Mutational analysis of a minibinder against single-stranded DNA-binding protein

Target, single-stranded DNA-binding protein: MNSVQLMGNLARDPEIRFTKTGKAVARFTVACTRTYVPAGSQEQRELTDFIPCVAWGNLAESCGNNLAKGSRVFVEGRISVRSYETAEGQKRYVTEVVADFVGQTLGSDSRQFSAQPASPQQGPASSGSGFDGLGSDSDEEIPF

Starting binder: SEEEEKAELVGFLQTYAEYFAKENGLEVDFDAIMKKLTGDNVEEMEKAMYKIMDELDDMAEAKN

Computed backbone of the complex, before any changes:
Amino acid sequence: MNSVQLMGNLARDPEIRFTKTGKAVARFTVACTRTYVPAGSQEQRELTDFIPCVAWGNLAESCGNNLAKGSRVFVEGRISVRSYETAEGQKRYVTEVVADFVGQTLGSDSRQFSAQPASPQQGPASSGSGFDGLGSDSDEEIPF
Amino acid sequence: SEEEEKAELVGFLQTYAEYFAKENGLEVDFDAIMKKLTGDNVEEMEKAMYKIMDELDDMAEAKN
């Protein structure tokens, strides 16, 4: 049995391609974060694993249509381990999950993360225009 | 990192080729394919990857 289950957030927008026969393929990466307490410590730490995933067919098309960076997802599939040799003669192993099922969670804050660029404190109204000119003490050229 | 991005391209192409071979009933020489996947940077490797994917798609068309 080769079965893998993941839950996490997309590290970036899915990349989708259609083959010449019309079948879709999608690539995406799930950031899975866990906490632990190191030996000899009482403080929690976080560790994030970035798990590359591939989906095919209608599932891939659904991923491309419905998912974006930060989307919180559940993935069920199988692990694929491949090896190759680099130009320098080093053997490398590549691991990915071939998805059979992808579900988007509704109880997460993924929508909030998608809206993060709209934070007014970071100054979208002031960010792109003339504000790099800050250097004087009254360099608040707000009218423009 | 650049090395991680290159590894992702390699893994994806291998998975694409495996799926393609099973879907179309073709045998694919993975070692030969991986040797074609070269480039000085991620952008060049990605171009090579898509070219290889197009070649595989062409094989399926020729079979039909």

All structures and binding effects described here are computed, not measured.

The first variant carries the binder mutations Y19Q and D58K. Y19 rests against target K23 and W56, and D58 forms a salt bridge with target K20. With these mutations, the complex is predicted to be less stable, and the starting design remains the incumbent. No reliable binding geometry emerges. Glutamine probably covers W56 less well than an aromatic ring, while K58 would face another lysine.

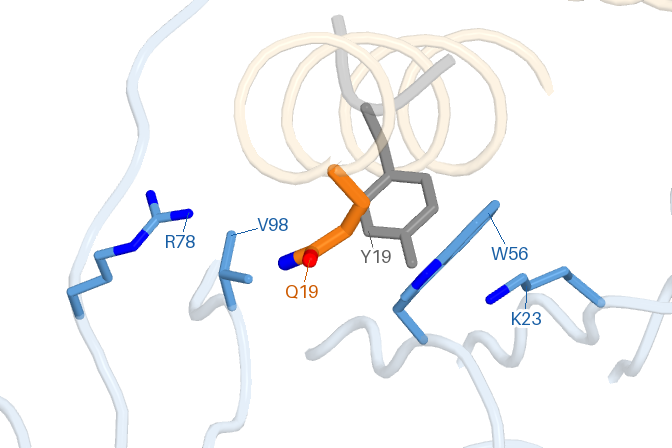
Y19Q, with the old side chain in gray, the new one in orange, and target K23, W56, R78 and V98 in blue. Each close-up shows one of several predicted models, with close polar atoms joined by dashes; the text counts only contacts that most of the models share.

Q14L replaces a glutamine that touches target R82 and hydrogen-bonds to the S83 backbone, while E61L replaces a glutamate that grazes target K20. For predicted binding, the pair is beneficial, and it becomes the incumbent. L14 keeps the R82 contact without the hydrogen bond, and L61 lies against target K20 and T21. Elsewhere, the binder's F12 backbone bonds to target E96, and M34 reaches target Y84. The leucines plausibly suit the aliphatic stems of arginine and lysine.

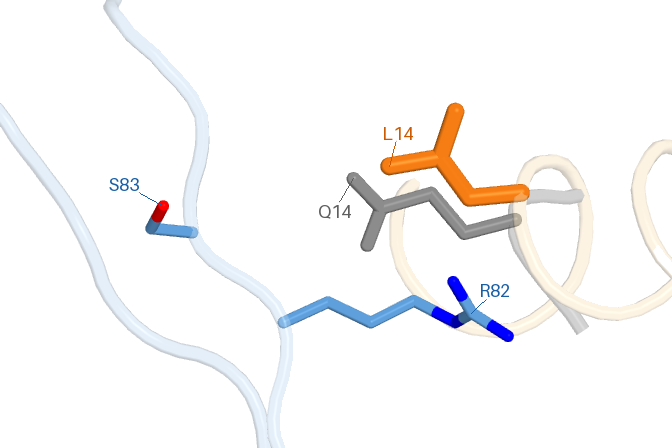
Q14L beside target R82 and S83.

L14R and Y19Q alter residues that contact target R82 and W56, respectively. Together they decrease the binder's computed affinity and are discarded. The variant cannot be placed with confidence, but R14 would likely repel R82, and position 19 again loses its ring.

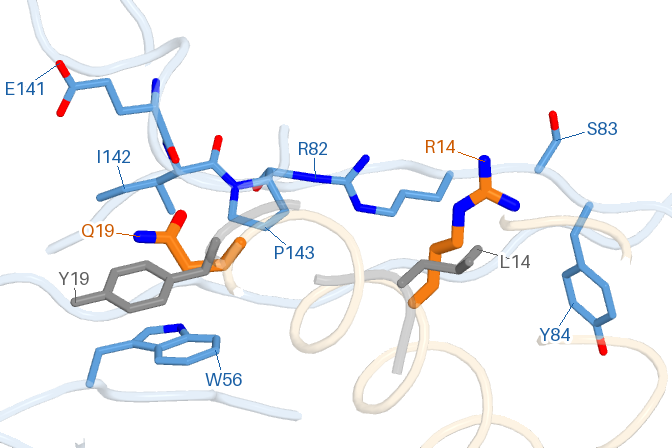
L14R and Y19Q with target W56, R82, S83 and Y84.

E8F changes a glutamate lying against target P52, and E18Q neutralizes one paired with target R82. In this mutant, predicted binding is diminished, so the incumbent stands. Its position on the target is uncertain. Losing the charge opposite R82 is a plausible cause, although the bulk of F8 may also matter.

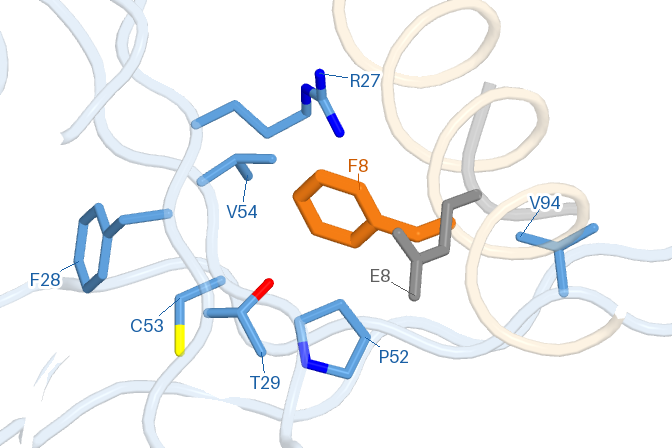
E8F among target R27, T29, P52 and V54.

D54E and D57I affect aspartates that both form salt bridges with target R17. D57 also touches target T19 and K20 and hydrogen-bonds to the K20 backbone. These mutations are expected to lower affinity sharply and are not kept. No dependable arrangement is found. Isoleucine can make none of D57's polar interactions, which probably matters more than lengthening the acid at 54.

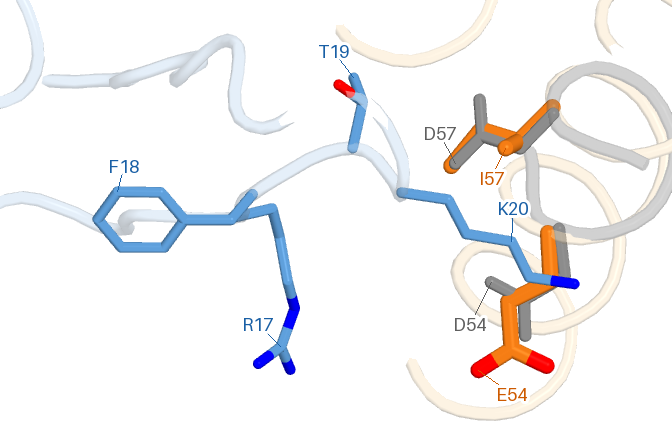
D54E and D57I beside target R17, F18, T19 and K20.

E8R reverses the charge beside target P52, and D54G removes a partner of target R17. If both were made, modelled binding would probably be about the same, and the incumbent is retained. The binder sits differently, with G54 making no lasting contact. R8 hydrogen-bonds to target S80 and the V81 backbone and touches R82 and V98, despite the nearby positive charges of R78 and R82. These new contacts may offset the lost salt bridge.

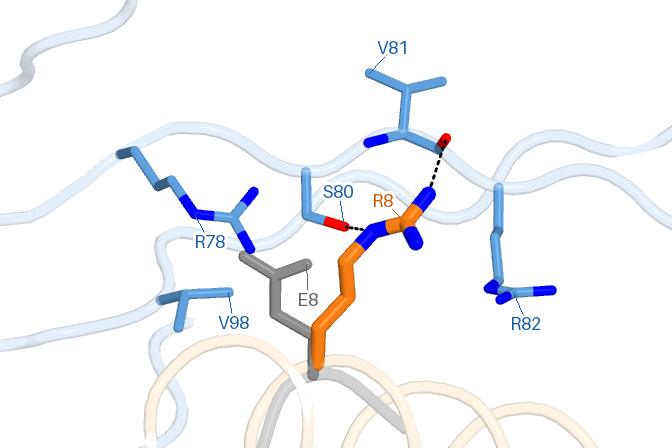
E8R with target R78, S80, V81, R82 and V98, the old binder superimposed on the new pose.

E18D shortens the acid paired with target R82, and N24Y enlarges a residue with no persistent target contact. Assuming the binder acquires both, the complex is predicted to be far more stable, making this the incumbent. D18 keeps the salt bridge, while Y24 packs against and hydrogen-bonds to target T21. Binder A7 now meets target Y84 and binder F20 meets target T19 and W56, though Y16 leaves target V25. The broader interface probably explains the gain, but neither mutation is tested alone.

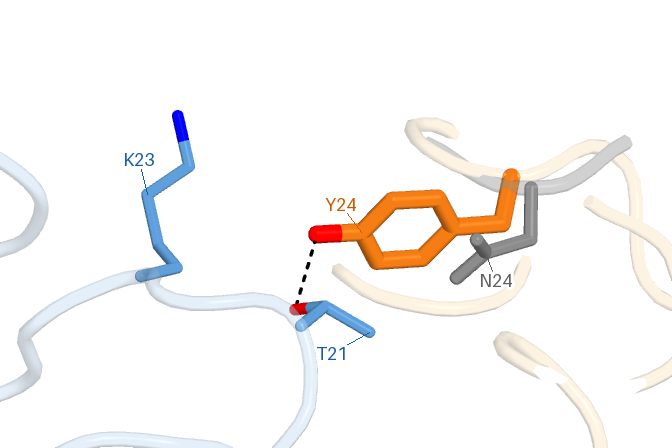
N24Y beside target T21 and K23.

T15N changes a threonine that hydrogen-bonds to target R82 and E96, and Y19R replaces the ring against target W56. The combination is predicted to be detrimental to binding and is dropped. N15 keeps those bonds and adds target S80. R19 still touches W56 but lies near target K23, so repulsion may outweigh the added contacts.

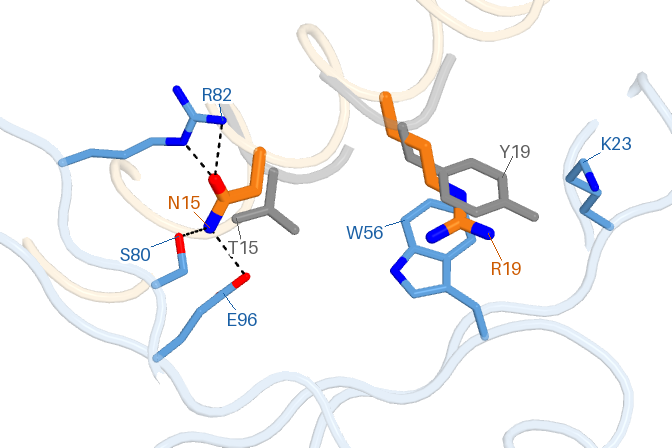
T15N and Y19R with target K23, W56, S80, R82 and E96.

V10Y alters a contact with target Y84, and F20I alters one with target T19 and W56. The changes decrease modelled affinity, leaving the incumbent in place. Y10 still meets Y84, although binder A7 no longer does, and I20 only brushes T19. Isoleucine seems too short to span the surface that phenylalanine covers.

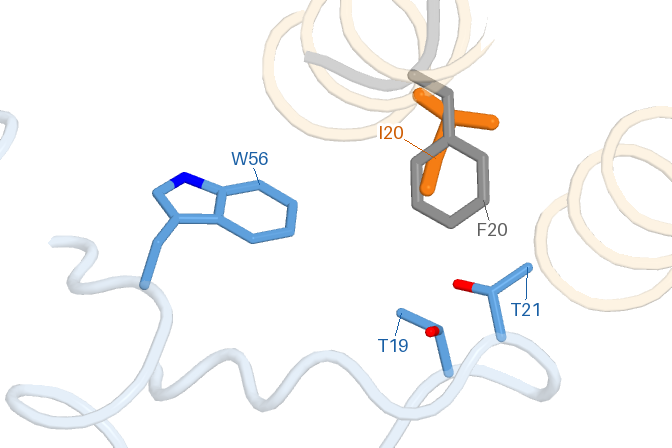
F20I beside target T19, T21 and W56.

T15E and Y24Q replace the threonine bonded to target R82 and E96 and the tyrosine on target T21. The mutant shows diminished computed binding and is set aside. E15 forms a salt bridge with R82 and a hydrogen bond with target W56, but sits near the like charge of E96. Q24 disengages, and binder E23 loses its salt bridge to target K23. Both the repulsion and the lost contacts could contribute.

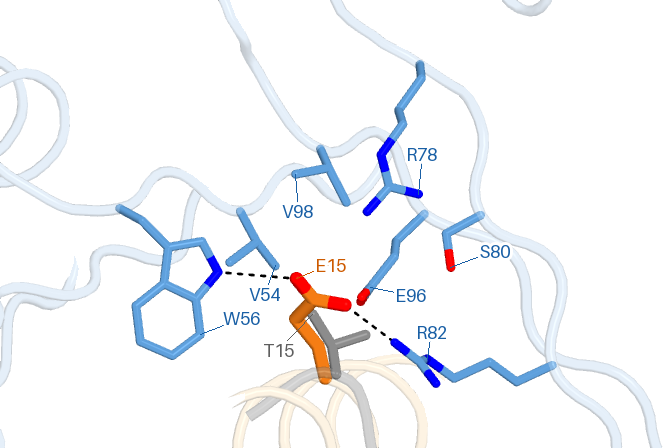
T15E among target V54, W56, R82 and E96.

L14N makes a contact with target R82 polar, and E46D shortens an acid close to target E15. The pair is expected to lower affinity and is not adopted. N14 hydrogen-bonds to target S80 and R82, and D46 withdraws from the target. However, binder T15 loses its bond to R82, and binder A7 and E8 leave target Y84 and P52. The new hydrogen bonds may not repay these losses and the cost of desolvating an amide.

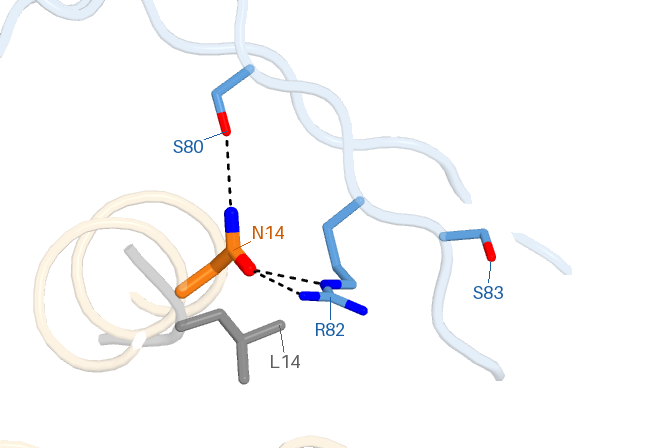
L14N beside target S80, R82 and S83.

F30H changes a residue with no stable target contact, and M53L changes one lying against target R17. With both in place, predicted binding is improved, and this variant becomes the incumbent. H30 only skims target R82, while L53 keeps the R17 contact. Binder Y16 now hydrogen-bonds to R17, packs against it and regains target V25. Leucine may help seat R17 against Y16, though its effect cannot be separated from that of H30.

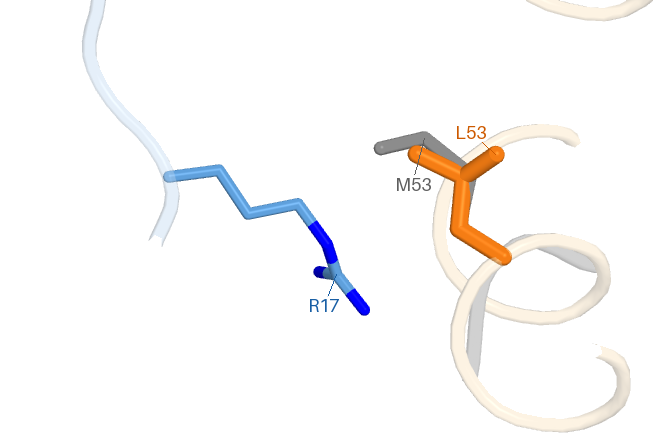
M53L beside target R17.

T15N is next combined with M34V. T15 bonds to target R82 and E96, and M34 touches target Y84. Given these mutations, the modelled complex is far less stable, and the incumbent holds. N15 bonds to target W56 instead, while V34 still reaches Y84. The lost hydrogen bonds and valine's low helix propensity may contribute, but the contacts alone do not explain so large a drop.

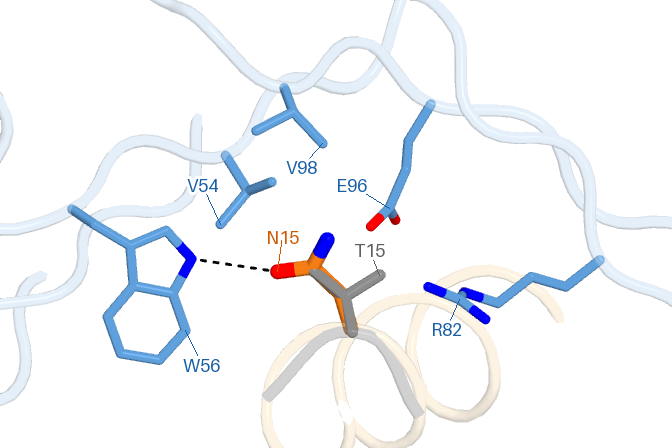
T15N among target V54, W56, R82, E96 and V98.

Y19R replaces the tyrosine on target W56, and E46K reverses the charge near target E15. The predicted effect on binding is strongly detrimental, and neither is kept. No well-defined complex results. K46 might have been expected to attract E15, so the size of the loss is unexplained, although R19 may again repel target K23.

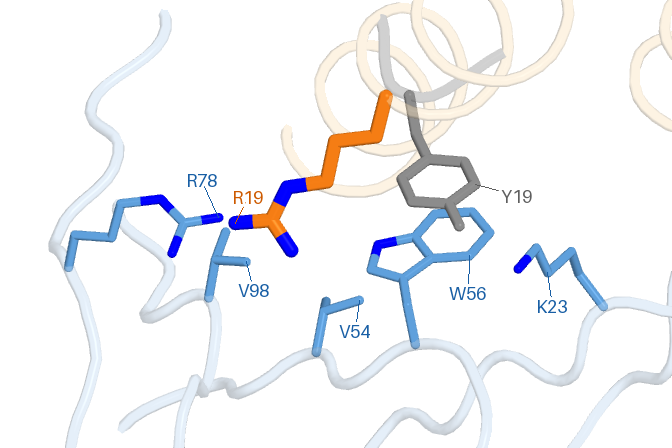
Y19R with target K23, V54, W56, R78 and V98, the variant superimposed on the earlier design's pose.

A7M, which enlarges an alanine touching target Y84 and V94, accompanies Y19R at the W56 contact. These changes decrease predicted affinity and are rejected. M7 keeps only V94, and R19 stays on W56 but approaches target K23. Binder F12 loses its backbone bond to target E96, and L14 leaves target R82. The recurrence suggests that a positive charge suits position 19 poorly, though Y19R is never isolated.

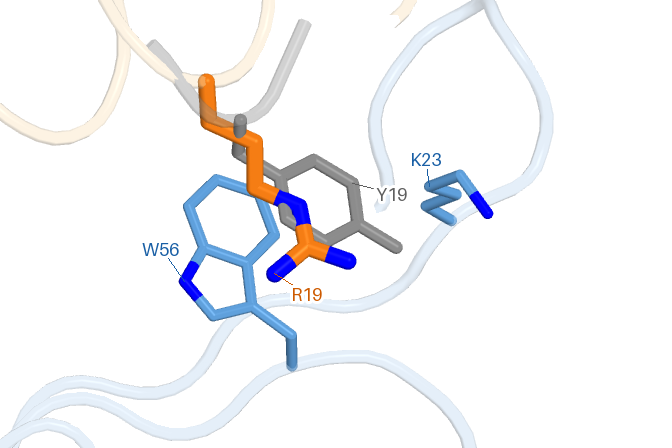
Y19R beside target K23 and W56.

F12H alters a residue that covers target V25, R27 and V54 and bonds through its backbone to E96, while L53K alters the leucine on target R17. Computed binding of this mutant is greatly diminished, so the incumbent stays. Its placement is unresolved. Histidine is probably too polar for the valine patch, and lysine would put a positive charge against R17.

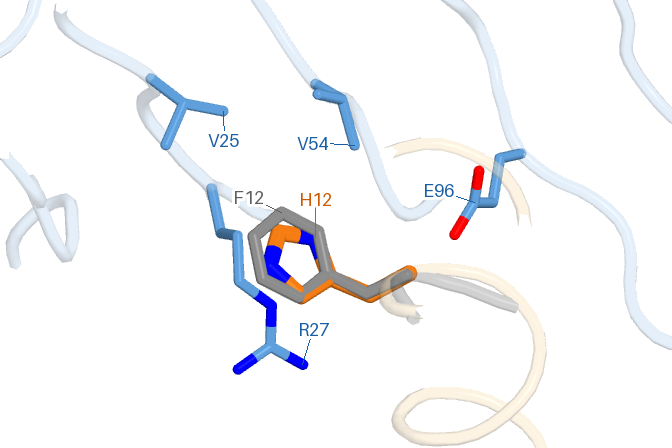
F12H with target V25, R27, V54 and E96, the variant superimposed on the earlier design's pose.

E4F changes a glutamate with no lasting target contact, and T15N again replaces the partner of target R82 and E96. The pair is expected to leave affinity roughly intact and is not carried forward. F4 settles against target F50 and P52, while N15 touches target V54 and bonds to W56. The binder's F12 backbone bond to E96 is lost. The added nonpolar contact may balance the forfeited hydrogen bonds.

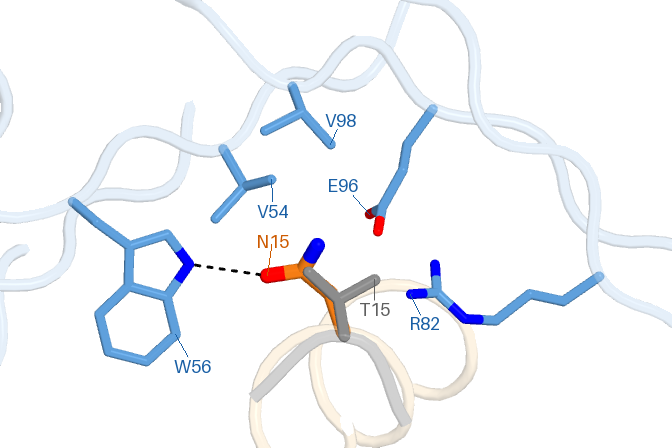
T15N with target V54, W56, R82, E96 and V98.

The best design carries Q14L, E18D, N24Y, F30H, M53L and E61L. It is predicted to bind far better than the starting design, with a confidently modelled interface.

Final binder: SEEEEKAELVGFLLTYADYFAKEYGLEVDHDAIMKKLTGDNVEEMEKAMYKILDELDDMALAKN

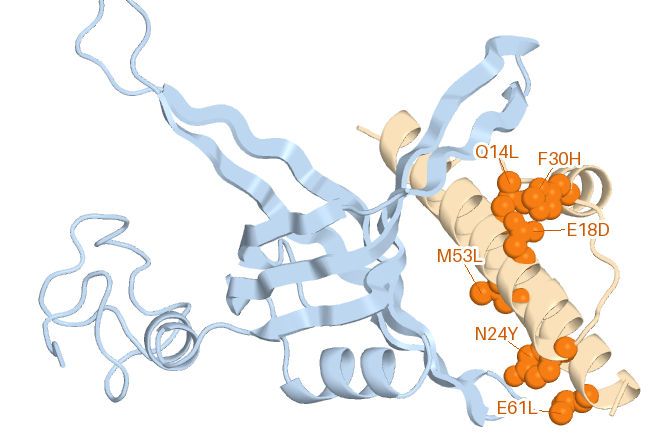
The final complex, with the target in pale blue, the binder in pale orange and side chains that differ from the start as orange spheres.

The predictions favor a binder whose first helix presents aromatic side chains: F12 on target V25, R27 and V54; Y16, Y19 and F20 around target W56; and Y24 on target T21. Near target R82, they favor leucine at binder position 14, an acid at 18, and threonine at 15, which also bonds to target E96. Nonpolar binder residues A7, V10 and M34 cover target Y84. The target's R17, K20 and K23 suit acids, supplied by binder D54, D57, D58 and E23, with leucines at 53 and 61 lying against R17 and K20.

Because mutations come in pairs, individual preferences remain inferences. The predictions disfavor positive charges at binder positions 14, 19, 53 and 58, an acid at 15, removal of the rings at 12, 19, 20 and 24, and neutralization of 18 or 57. Extra hydrogen bonds bring no predicted gain in variants that also introduce like-charge neighbors or give up established packing.